# Nanobody design against a DinB family protein

The site on this DinB family protein from Rhodobacterales mixes greasy and charged groups across a helical face and its neighbouring loops. A binder must cover the nonpolar patches without leaving nearby charges buried and unpaired.

Target sequence: MISVDYARTMARYNAWQNGWVAKAVQSMKPADVTKDRGAFFGSIFGTLNHLLWGDQMWLSRLADMPPPAGKITTAQDTAKHCKTVAQWAADRSRTDGQIRVWADGLRPIHLRGDLTWHSAVVDGPISQSMTMCIVTMFNHQIHHRGQVHAMLTAAGVKTADTDLPFMPDTV

Starting nanobody: QVQLQESGGGLVQAGGSLRLSCAVSGITVSDNNMYWYRQAPGKQRELVAIIGKSGFTYYADSAKGRFTISRDNTKNTVYLQMDNLKPEDTAVYYCNAWASREDYWGQGTQVTVSS

This is the structural model for those sequences.
């Protein structure tokens, strides 16, 4: 389904994209970042929080890294994952580095078979194809960054290149 | 018992260099991802650099081109070489690892860069 080079490329793309998003939201007033804009997670900040939470959860399953902190009762709780933009930016940078290190350590043998984890929804183990899980994490990033991009442009905020072929070799 | 112990901090002039060390016991540095963080007064703790199990290195934007993370597996020690230091690099620097589903932190070492 995918190669190790796919995962390494998408890990680079994720960090590259999050870099300009972080600069954009750090330049905005906190009220504009938290304003309810009708998105599924309400605001720019709510969507960024949910996205970060999702990446941390996938890393805990894929790479035995720390799961996201805090108690989650509903999906909307993930929208409150970080309390401030500063906290989010710091955690986003760390998580992007962790995704890069994980992707660098992948070998073709790691892409075979299933990933098994404990699911709170079914209160037990769940298994899914390893490559499906990896693709899901990266697709989830793109899906929610697309929501953020739309809200940023609607708010008049300048955005950056999103097309993968424009990613610099140095990132 | 896992222990991380930083050393090598101090006062340095802008443009100068320091090498931080993190002596590690209870886990093997080559079996774990190892991290350097820093925290300046009134700011969030931020990632500086990662060295992965494989030896792959990752740097935060503030560190790229000036800082180098490395390790010595025979001494079970992680290093942070900091070159061309700036006053904004003034912070407490922390060594960190996630191992055996636990988060381990050192006590930190102060780096102060004078103009």
């Amino acid at each position: 389904m995918i190669s190790v080079d796919y995962a390494r490329t998408m890990a680079r793309y994720n960090a590259w994209q999050n870099g300009w998003v972080a600069k954009a939201v750090q330049s905005m007033k906190p009220a504009d970042v938290t304003k309810d804009r009708g998105a599924f997670f309400g605001s720019i900040f709510g969507t960024l929080n949910h996205l970060l939470w999702g990446d941390q959860m996938w890393l805990s399953r894929l790479a035995d890294m720390p799961p996201p902190a805090g108690k989650i009762t509903t999906a909307q709780d993930t929208a409150k994952h970080c309390k401030t933009v500063a906290q989010w930016a710091a955690d986003r940078s760390r998580t992007d580095g962790q995704i890069r290190v994980w992707a660098d350590g992948l070998r073709p043998i790691h892409l075979r078979g299933d990933l098994t984890w404990h699911s709170a929804v079914v209160d037990g183990p769940i298994s899914q194809s390893m490559t499906m899980c990896i693709v899901t994490m990266f697709n989830h990033q793109i899906h929610h960054r697309g929501q953020v991009h739309a809200m940023l442009t609607a708010a008049g905020v300048k955005t950056a290149d999103t097309d993968l072929p424009f990613m610099p070799d140095t990132v | 018992q896992v222990q991380l112990q930083e050393s090598g901090g101090g006062l340095v002039q802008a443009g100068g260099s320091l090498r931080l060390s993190c002596a590690v016991s209870g886990i093997t540095v080559s079996d774990n991802n190892m991290y350097w963080y820093r925290q300046a007064p009134g700011k969030q703790r931020e990632l500086v650099a990662i060295i992965g199990k494989s030896g792959f290195t990752y740097y935060a934007d503030s560190a790229k081109g000036r800082f180098t993370i490395s390790r010595d597996n025979t001494k079970n020690t992680v290093y942070l070489q900091m070159d061309n230091l700036k006053p904004e690099d003034t912070a407490v620097y922390y060594c960190n690892a996630w191992a055996s589903r636990e988060d381990y932190w050192g006590q930190g070492t102060q780096v102060t860069v004078s103009s």

All structures here are models, and every verdict on binding comes from computation rather than measurement. Numbering runs sequentially along each chain, not by an antibody scheme. Each variant is made from the best design so far and compared with it.

## 1. Tyr58Leu

Binder Tyr58, in CDR2, lies against target Gly97 and Arg100. The predicted effect of Tyr58Leu is a large drop in binding. No reliable complex emerges. A flat ring probably covers the helix surface at glycine better than branched leucine can.

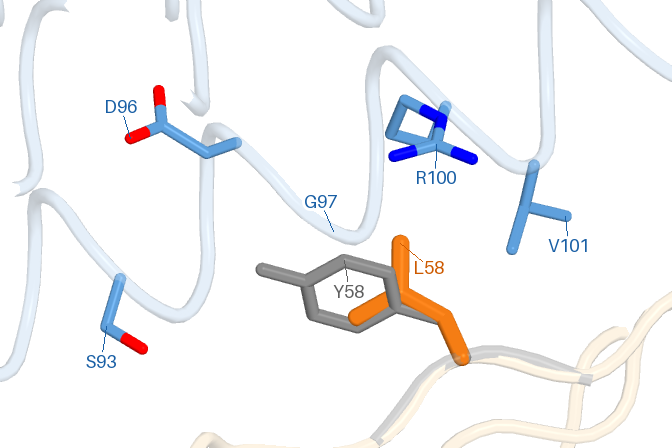
Tyr58Leu overlaid on the earlier pose near target Gly97 and Arg100, with the old side chain gray, the new one orange and target residues blue. Dashes in these pictures mark polar contacts in a single prediction; some don't hold up in repeat predictions, and the text doesn't count them.

## 2. Phe56Met

Binder Phe56, also in CDR2, rests on target Arg100, Val101 and Asp104. Following Phe56Met, the complex is predicted to be much less stable. The binder's placement becomes uncertain, suggesting that a flexible hydrophobic chain cannot stand in for this ring.

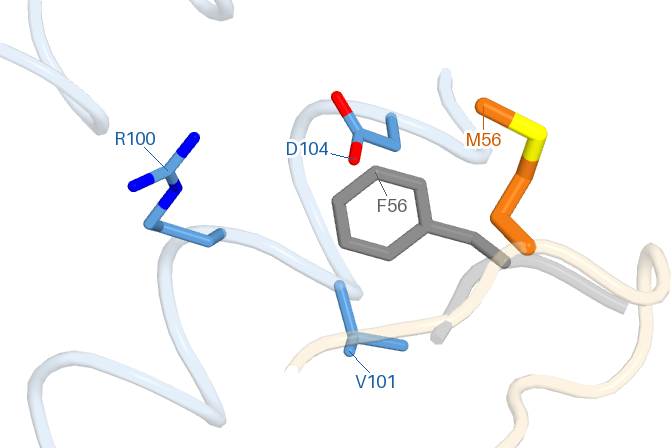
Phe56Met with target Arg100, Val101 and Asp104.

## 3. Asn32Tyr, Ser54Arg, Phe56Lys and Trp98Gln

Binder Asn32, in CDR1, has no lasting contact. In CDR2, Ser54 hydrogen-bonds to target Asp104 and Phe56 covers the adjacent helix. In CDR3, Trp98 touches the target's Asp64–Pro66 loop. Introducing all four mutations is expected to lower binding sharply. The model finds no dependable arrangement, and no single mutation can be blamed.

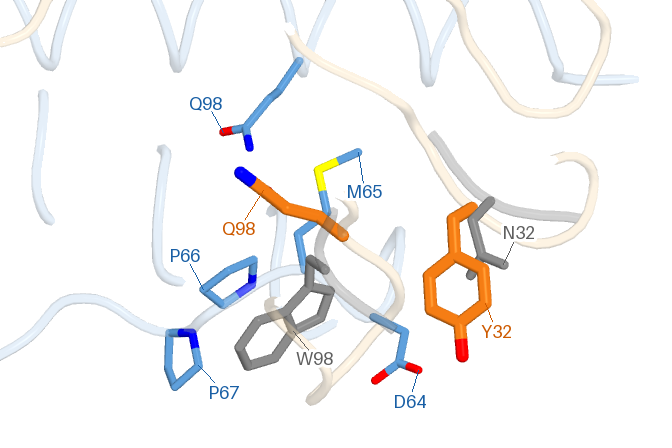
Trp98Gln and Asn32Tyr overlaid on the earlier pose, with target Asp64 to Pro67 and Gln98.

## 4. Trp98Gln

Binder Trp98 hydrogen-bonds to the backbone of target Asp64 and leans on Met65 and Pro66. Predicted binding under Trp98Gln alone is improved, and the mutation is kept.

The glutamine still touches target Pro66 and now hydrogen-bonds to the target's own Gln98. Binder Arg101 also gains contacts with target Asp64 and the Ser60 backbone. A slimmer polar residue may let CDR3 settle between loop and helix.

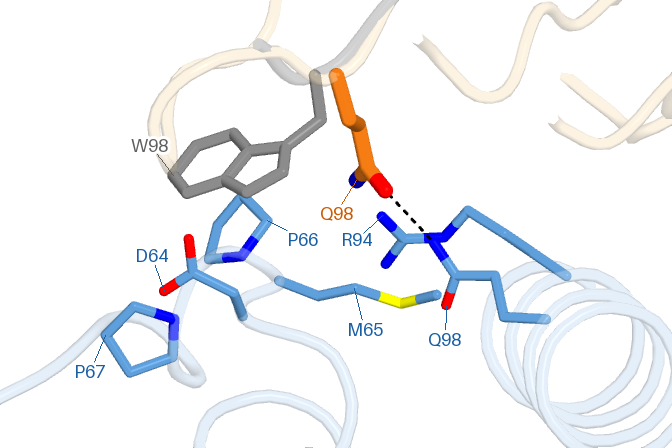
Trp98Gln with the target's Asp64 to Pro67, Arg94 and Gln98.

## 5. Gly52Ser

Binder Gly52, in CDR2, only grazes target Val101. Gly52Ser weakens computed binding. Serine adds no real contact, while binder Ser54 loses its bond to target Asp104 and binder Phe56 leaves target Arg100. Glycine may permit a loop shape that positions both neighbours.

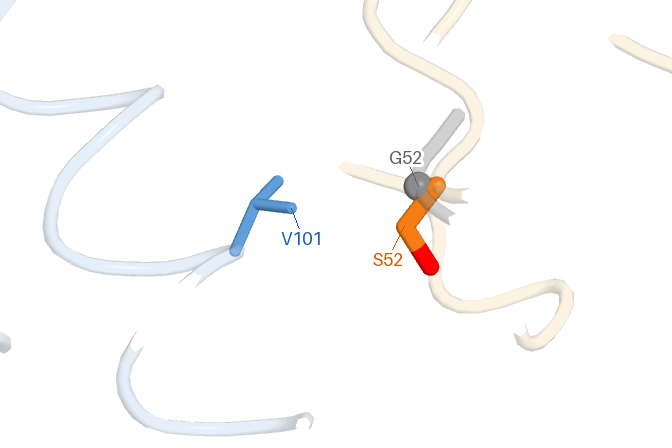
Gly52Ser with target Val101.

## 6. Arg101Tyr

Binder Arg101, in CDR3, lies along target Asp64, forms a salt bridge with it and hydrogen-bonds to the Ser60 backbone. With Arg101Tyr, predicted engagement is reduced. The ring spreads over target Asp64 to Pro67, but that packing apparently cannot repay the lost polar bonds.

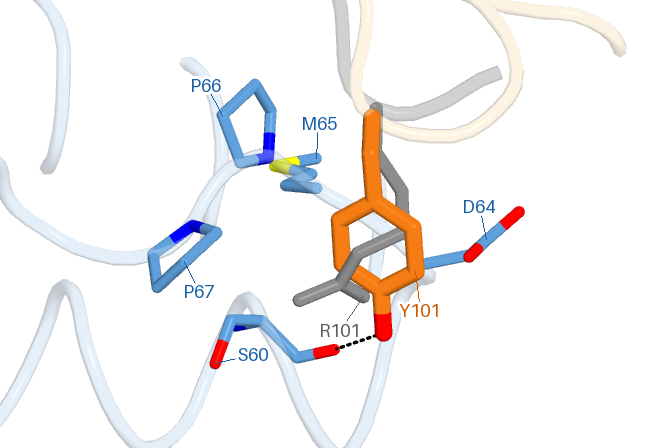
Arg101Tyr with target Ser60 and Asp64 to Pro67.

## 7. Ser54Arg

Binder Ser54 hydrogen-bonds to target Asp104. Following Ser54Arg, the modelled complex is more stable, and this becomes the best design so far.

Arginine reaches past the helix end, lying on target Gly105 and hydrogen-bonding to its backbone and to His110. Binder Phe56 shifts from target Arg100 and Val101 toward Gly105. The added reach seems to outweigh repulsion from nearby target Arg107.

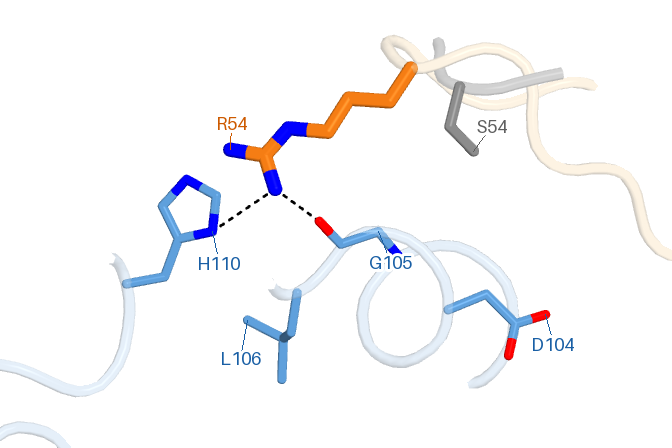
Ser54Arg with target Asp104, Gly105, Leu106 and His110.

## 8. Asn33Tyr

Binder Asn33, in CDR1, just brushes target Met65, Gln98 and Val101. Introducing Asn33Tyr is predicted to raise binding, so it is carried forward.

The ring nestles against target Ala63, Met65, Val101 and Trp102. Covering this hydrophobic patch probably compensates for lost hydrogen bonds, from binder Tyr37 to target Arg94 and from binder Arg54 to target His110.

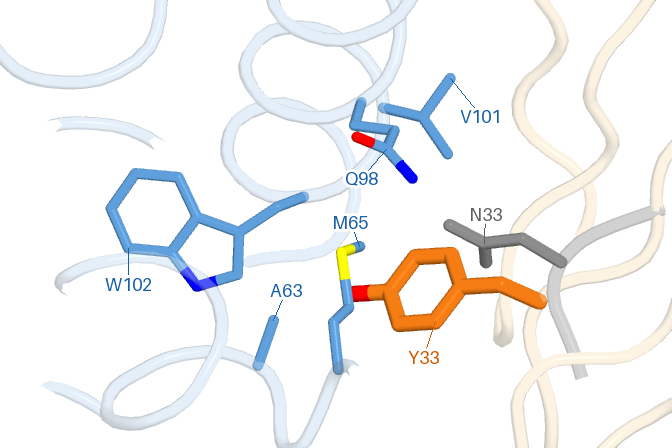
Asn33Tyr with target Ala63, Met65, Gln98, Val101 and Trp102.

## 9. Arg54Ser

Binder Arg54 now bonds to the target Gly105 backbone and rests on Gly105 and Arg107, close to the positive charges of Arg107 and Arg8. Expected binding under Arg54Ser is severely impaired. No convincing pose remains. Serine served in earlier designs, so the interface may have come to depend on arginine's reach.

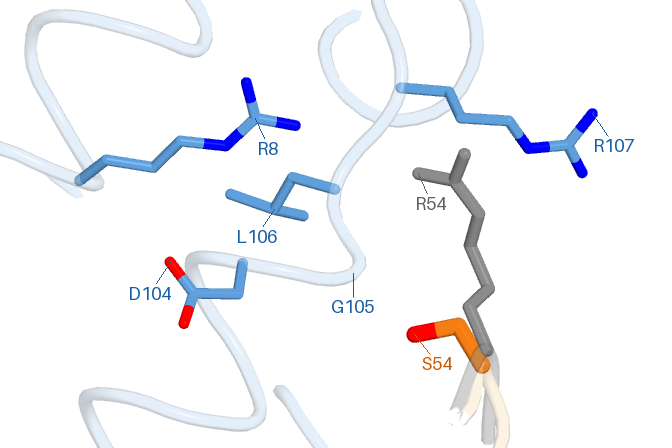
Arg54Ser with target Arg8 and Asp104 to Arg107.

## 10. Phe56Ala

Binder Phe56 now sits on target Asp104 and Gly105. Phe56Ala weakens predicted binding. Alanine retains only the Asp104 contact, and binder Arg54 moves from target Arg107 to His110. Lost surface coverage is a plausible cost in this background.

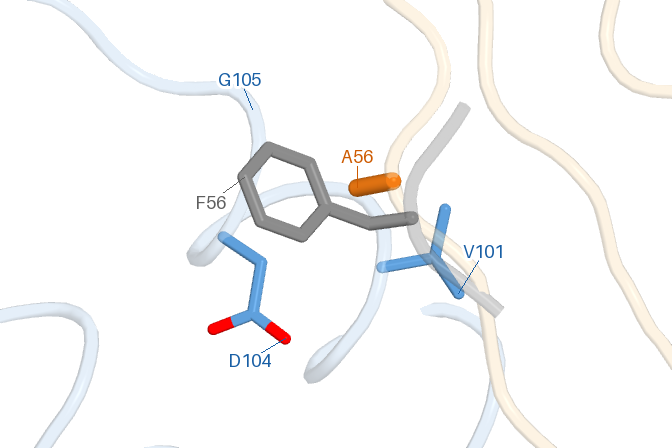
Phe56Ala with target Val101, Asp104 and Gly105.

## 11. Asp103Val

Binder Asp103, in CDR3, makes glancing contact with target Pro66. The computed effect of Asp103Val is a steep fall in binding. Valine actually touches the proline more fully, so the contacts do not explain the result.

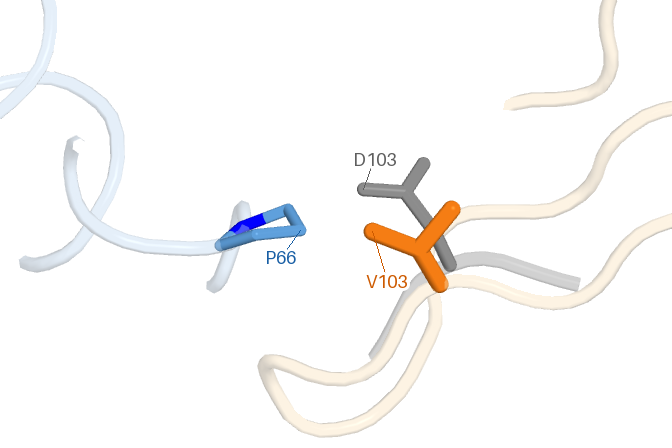
Asp103Val with target Pro66.

## 12. Ala99Ser

Binder Ala99, in CDR3, has no persistent target contact. Following Ala99Ser, the complex is predicted to be less stable.

Serine skims the target's Asp64–Pro66 loop. Binder Ser100 gains hydrogen bonds to target Asp64, but binder Arg101 loses its bond to the target Ser60 backbone, and binder Tyr33 leaves target Ala63. The rearrangement appears to cost more than it returns.

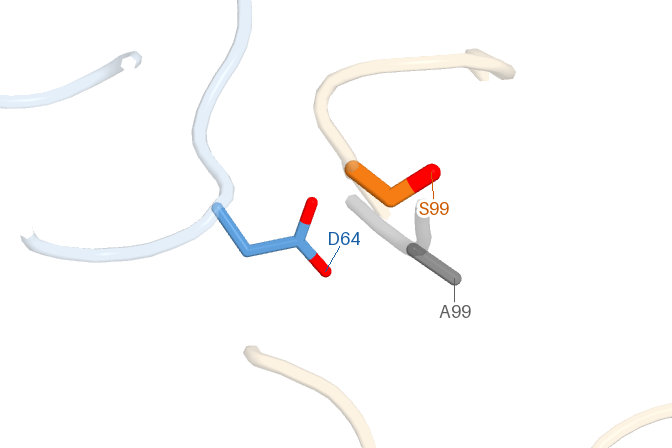
Ala99Ser with target Asp64.

## 13. Asn32Tyr, Tyr33Asn, Phe56Ala and Glu102Gly

Binder Asn32 has no stable contact, Tyr33 covers the hydrophobic patch around target Met65, Phe56 rests on target Asp104 and Gly105, and CDR3's Glu102 grazes target Pro66. Introducing these mutations together is expected to raise binding, and all four are kept.

Neither Tyr32 nor Gly102 holds onto the target. Asn33 touches target Met65, and Ala56 meets target Val101 and Asp104. Binder Lys53 gains a salt bridge to target Asp64, while binder Tyr35 and Tyr37 engage target Arg94. Phe56Ala fared worse alone and this variant gives up the useful Tyr33, so the gain likely reflects a collective refitting.

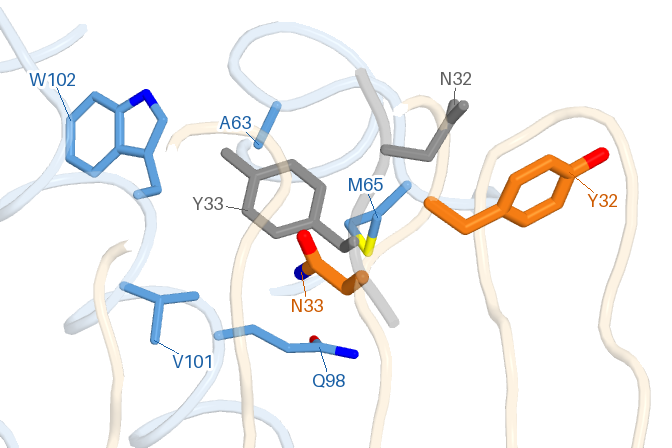
Tyr33Asn and Asn32Tyr with target Ala63, Met65, Gln98, Val101 and Trp102.

## 14. Asn33Leu

Binder Asn33 rests on target Met65. Predicted binding under Asn33Leu is strongly impaired. Leucine keeps that contact and adds target Gln98, which leaves the loss unexplained. Given the earlier gain with tyrosine, side-chain shape or the surrounding design may matter more than hydrophobicity.

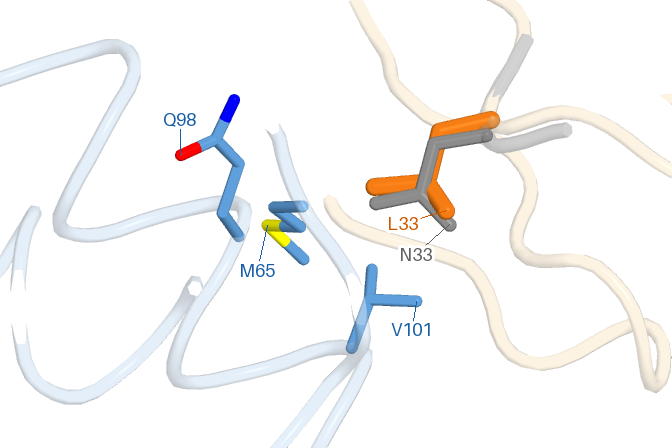
Asn33Leu with target Met65, Gln98 and Val101.

## 15. Ile50Phe, Arg54Lys, Ala56Pro and Tyr58Arg

All four positions are in CDR2. Binder Ile50 touches target Gly97 and Val101, Arg54 reaches Gly105 and His110, Ala56 meets Val101 and Asp104, and Tyr58 covers Gly97 and Arg100. Together the mutations greatly weaken computed binding. The model cannot place the binder reliably. Crowding, backbone strain and charge repulsion are all possible causes, and none is isolated.

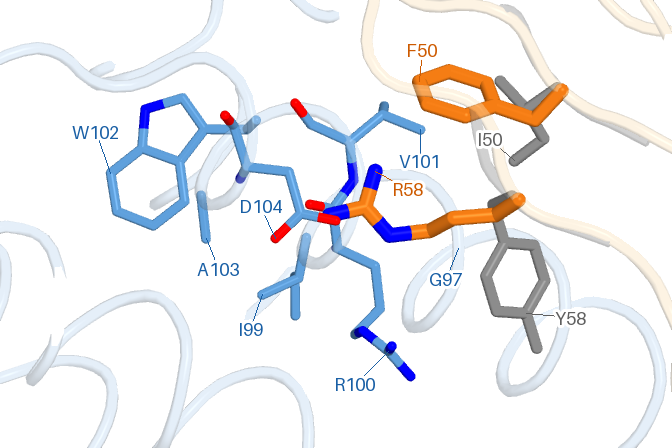
Tyr58Arg and Ile50Phe overlaid on the earlier pose, with target Gly97 and Ile99 to Asp104.

## 16. Ala56Val

Binder Ala56 contacts target Val101 and Asp104. With Ala56Val, predicted engagement is much reduced. Valine retains only Asp104, and binder Tyr35 comes off target Arg94. Since phenylalanine fitted here in earlier designs, branching near the backbone is a likelier problem than size alone.

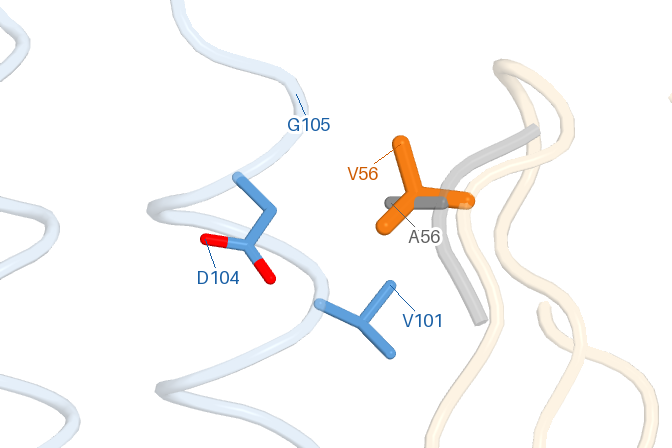
Ala56Val with target Val101, Asp104 and Gly105.

## 17. Ala99Ile

Binder Ala99 now lightly brushes target Asp64, Met65 and Pro66. Following Ala99Ile, the modelled complex is far less stable. Isoleucine only grazes Pro66, binder Asn33 leaves target Met65, and binder Tyr35 and Tyr37 stop packing on target Arg94. As with serine, a larger residue seems to disturb contacts elsewhere.

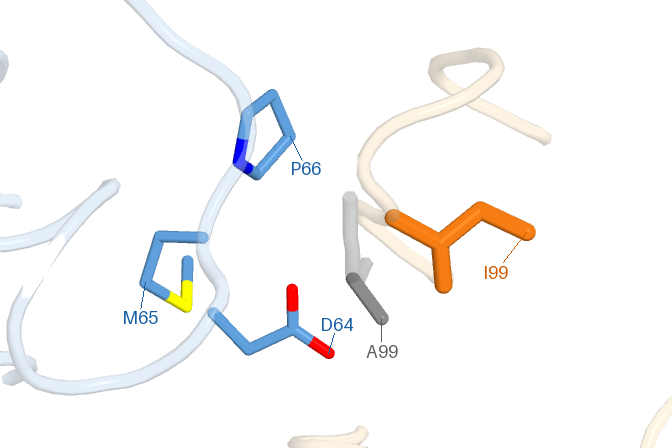
Ala99Ile with target Asp64, Met65 and Pro66.

## What this target wants

The best design overall is variant 13, which differs from the start by Asn32Tyr, Ser54Arg, Phe56Ala, Trp98Gln and Glu102Gly. It is predicted to bind far better than the starting nanobody, with a confidently modelled interface.

Final sequence: QVQLQESGGGLVQAGGSLRLSCAVSGITVSDYNMYWYRQAPGKQRELVAIIGKRGATYYADSAKGRFTISRDNTKNTVYLQMDNLKPEDTAVYYCNAQASRGDYWGQGTQVTVSS

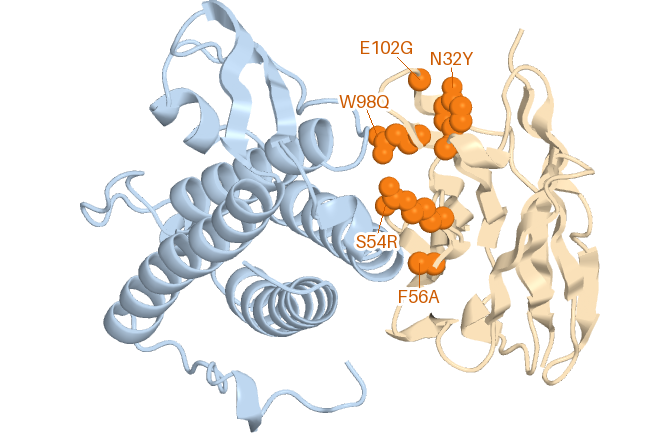
The final complex, with the target pale blue, the binder pale orange and side chains that differ from the start as orange spheres.

Along the target helix, the predictions favor binder Tyr58 over target Gly97 and Arg100, and a long Arg54 reaching target Gly105 and His110. Binder Ile50 covers target Val101. Around target Arg94 and Gln98, the final model uses hydrogen-bonding side chains: binder Tyr35, Tyr37, Asn96 and Gln98, the last preferred over tryptophan.

Target Asp64 draws positive or hydrogen-bonding partners, supplied finally by binder Lys53 and Ser100, and earlier by Arg101, where tyrosine fares worse. Binder positions 33 and 56 depend on context: aromatic rings help in an earlier design, while asparagine and alanine serve in the final combination.

The predictions favor keeping binder Gly52 and Ala99 small and retaining Asp103. They disfavor leucine at 33 or 58 and methionine or valine at 56, so extra hydrophobic surface alone is a poor guide at this site.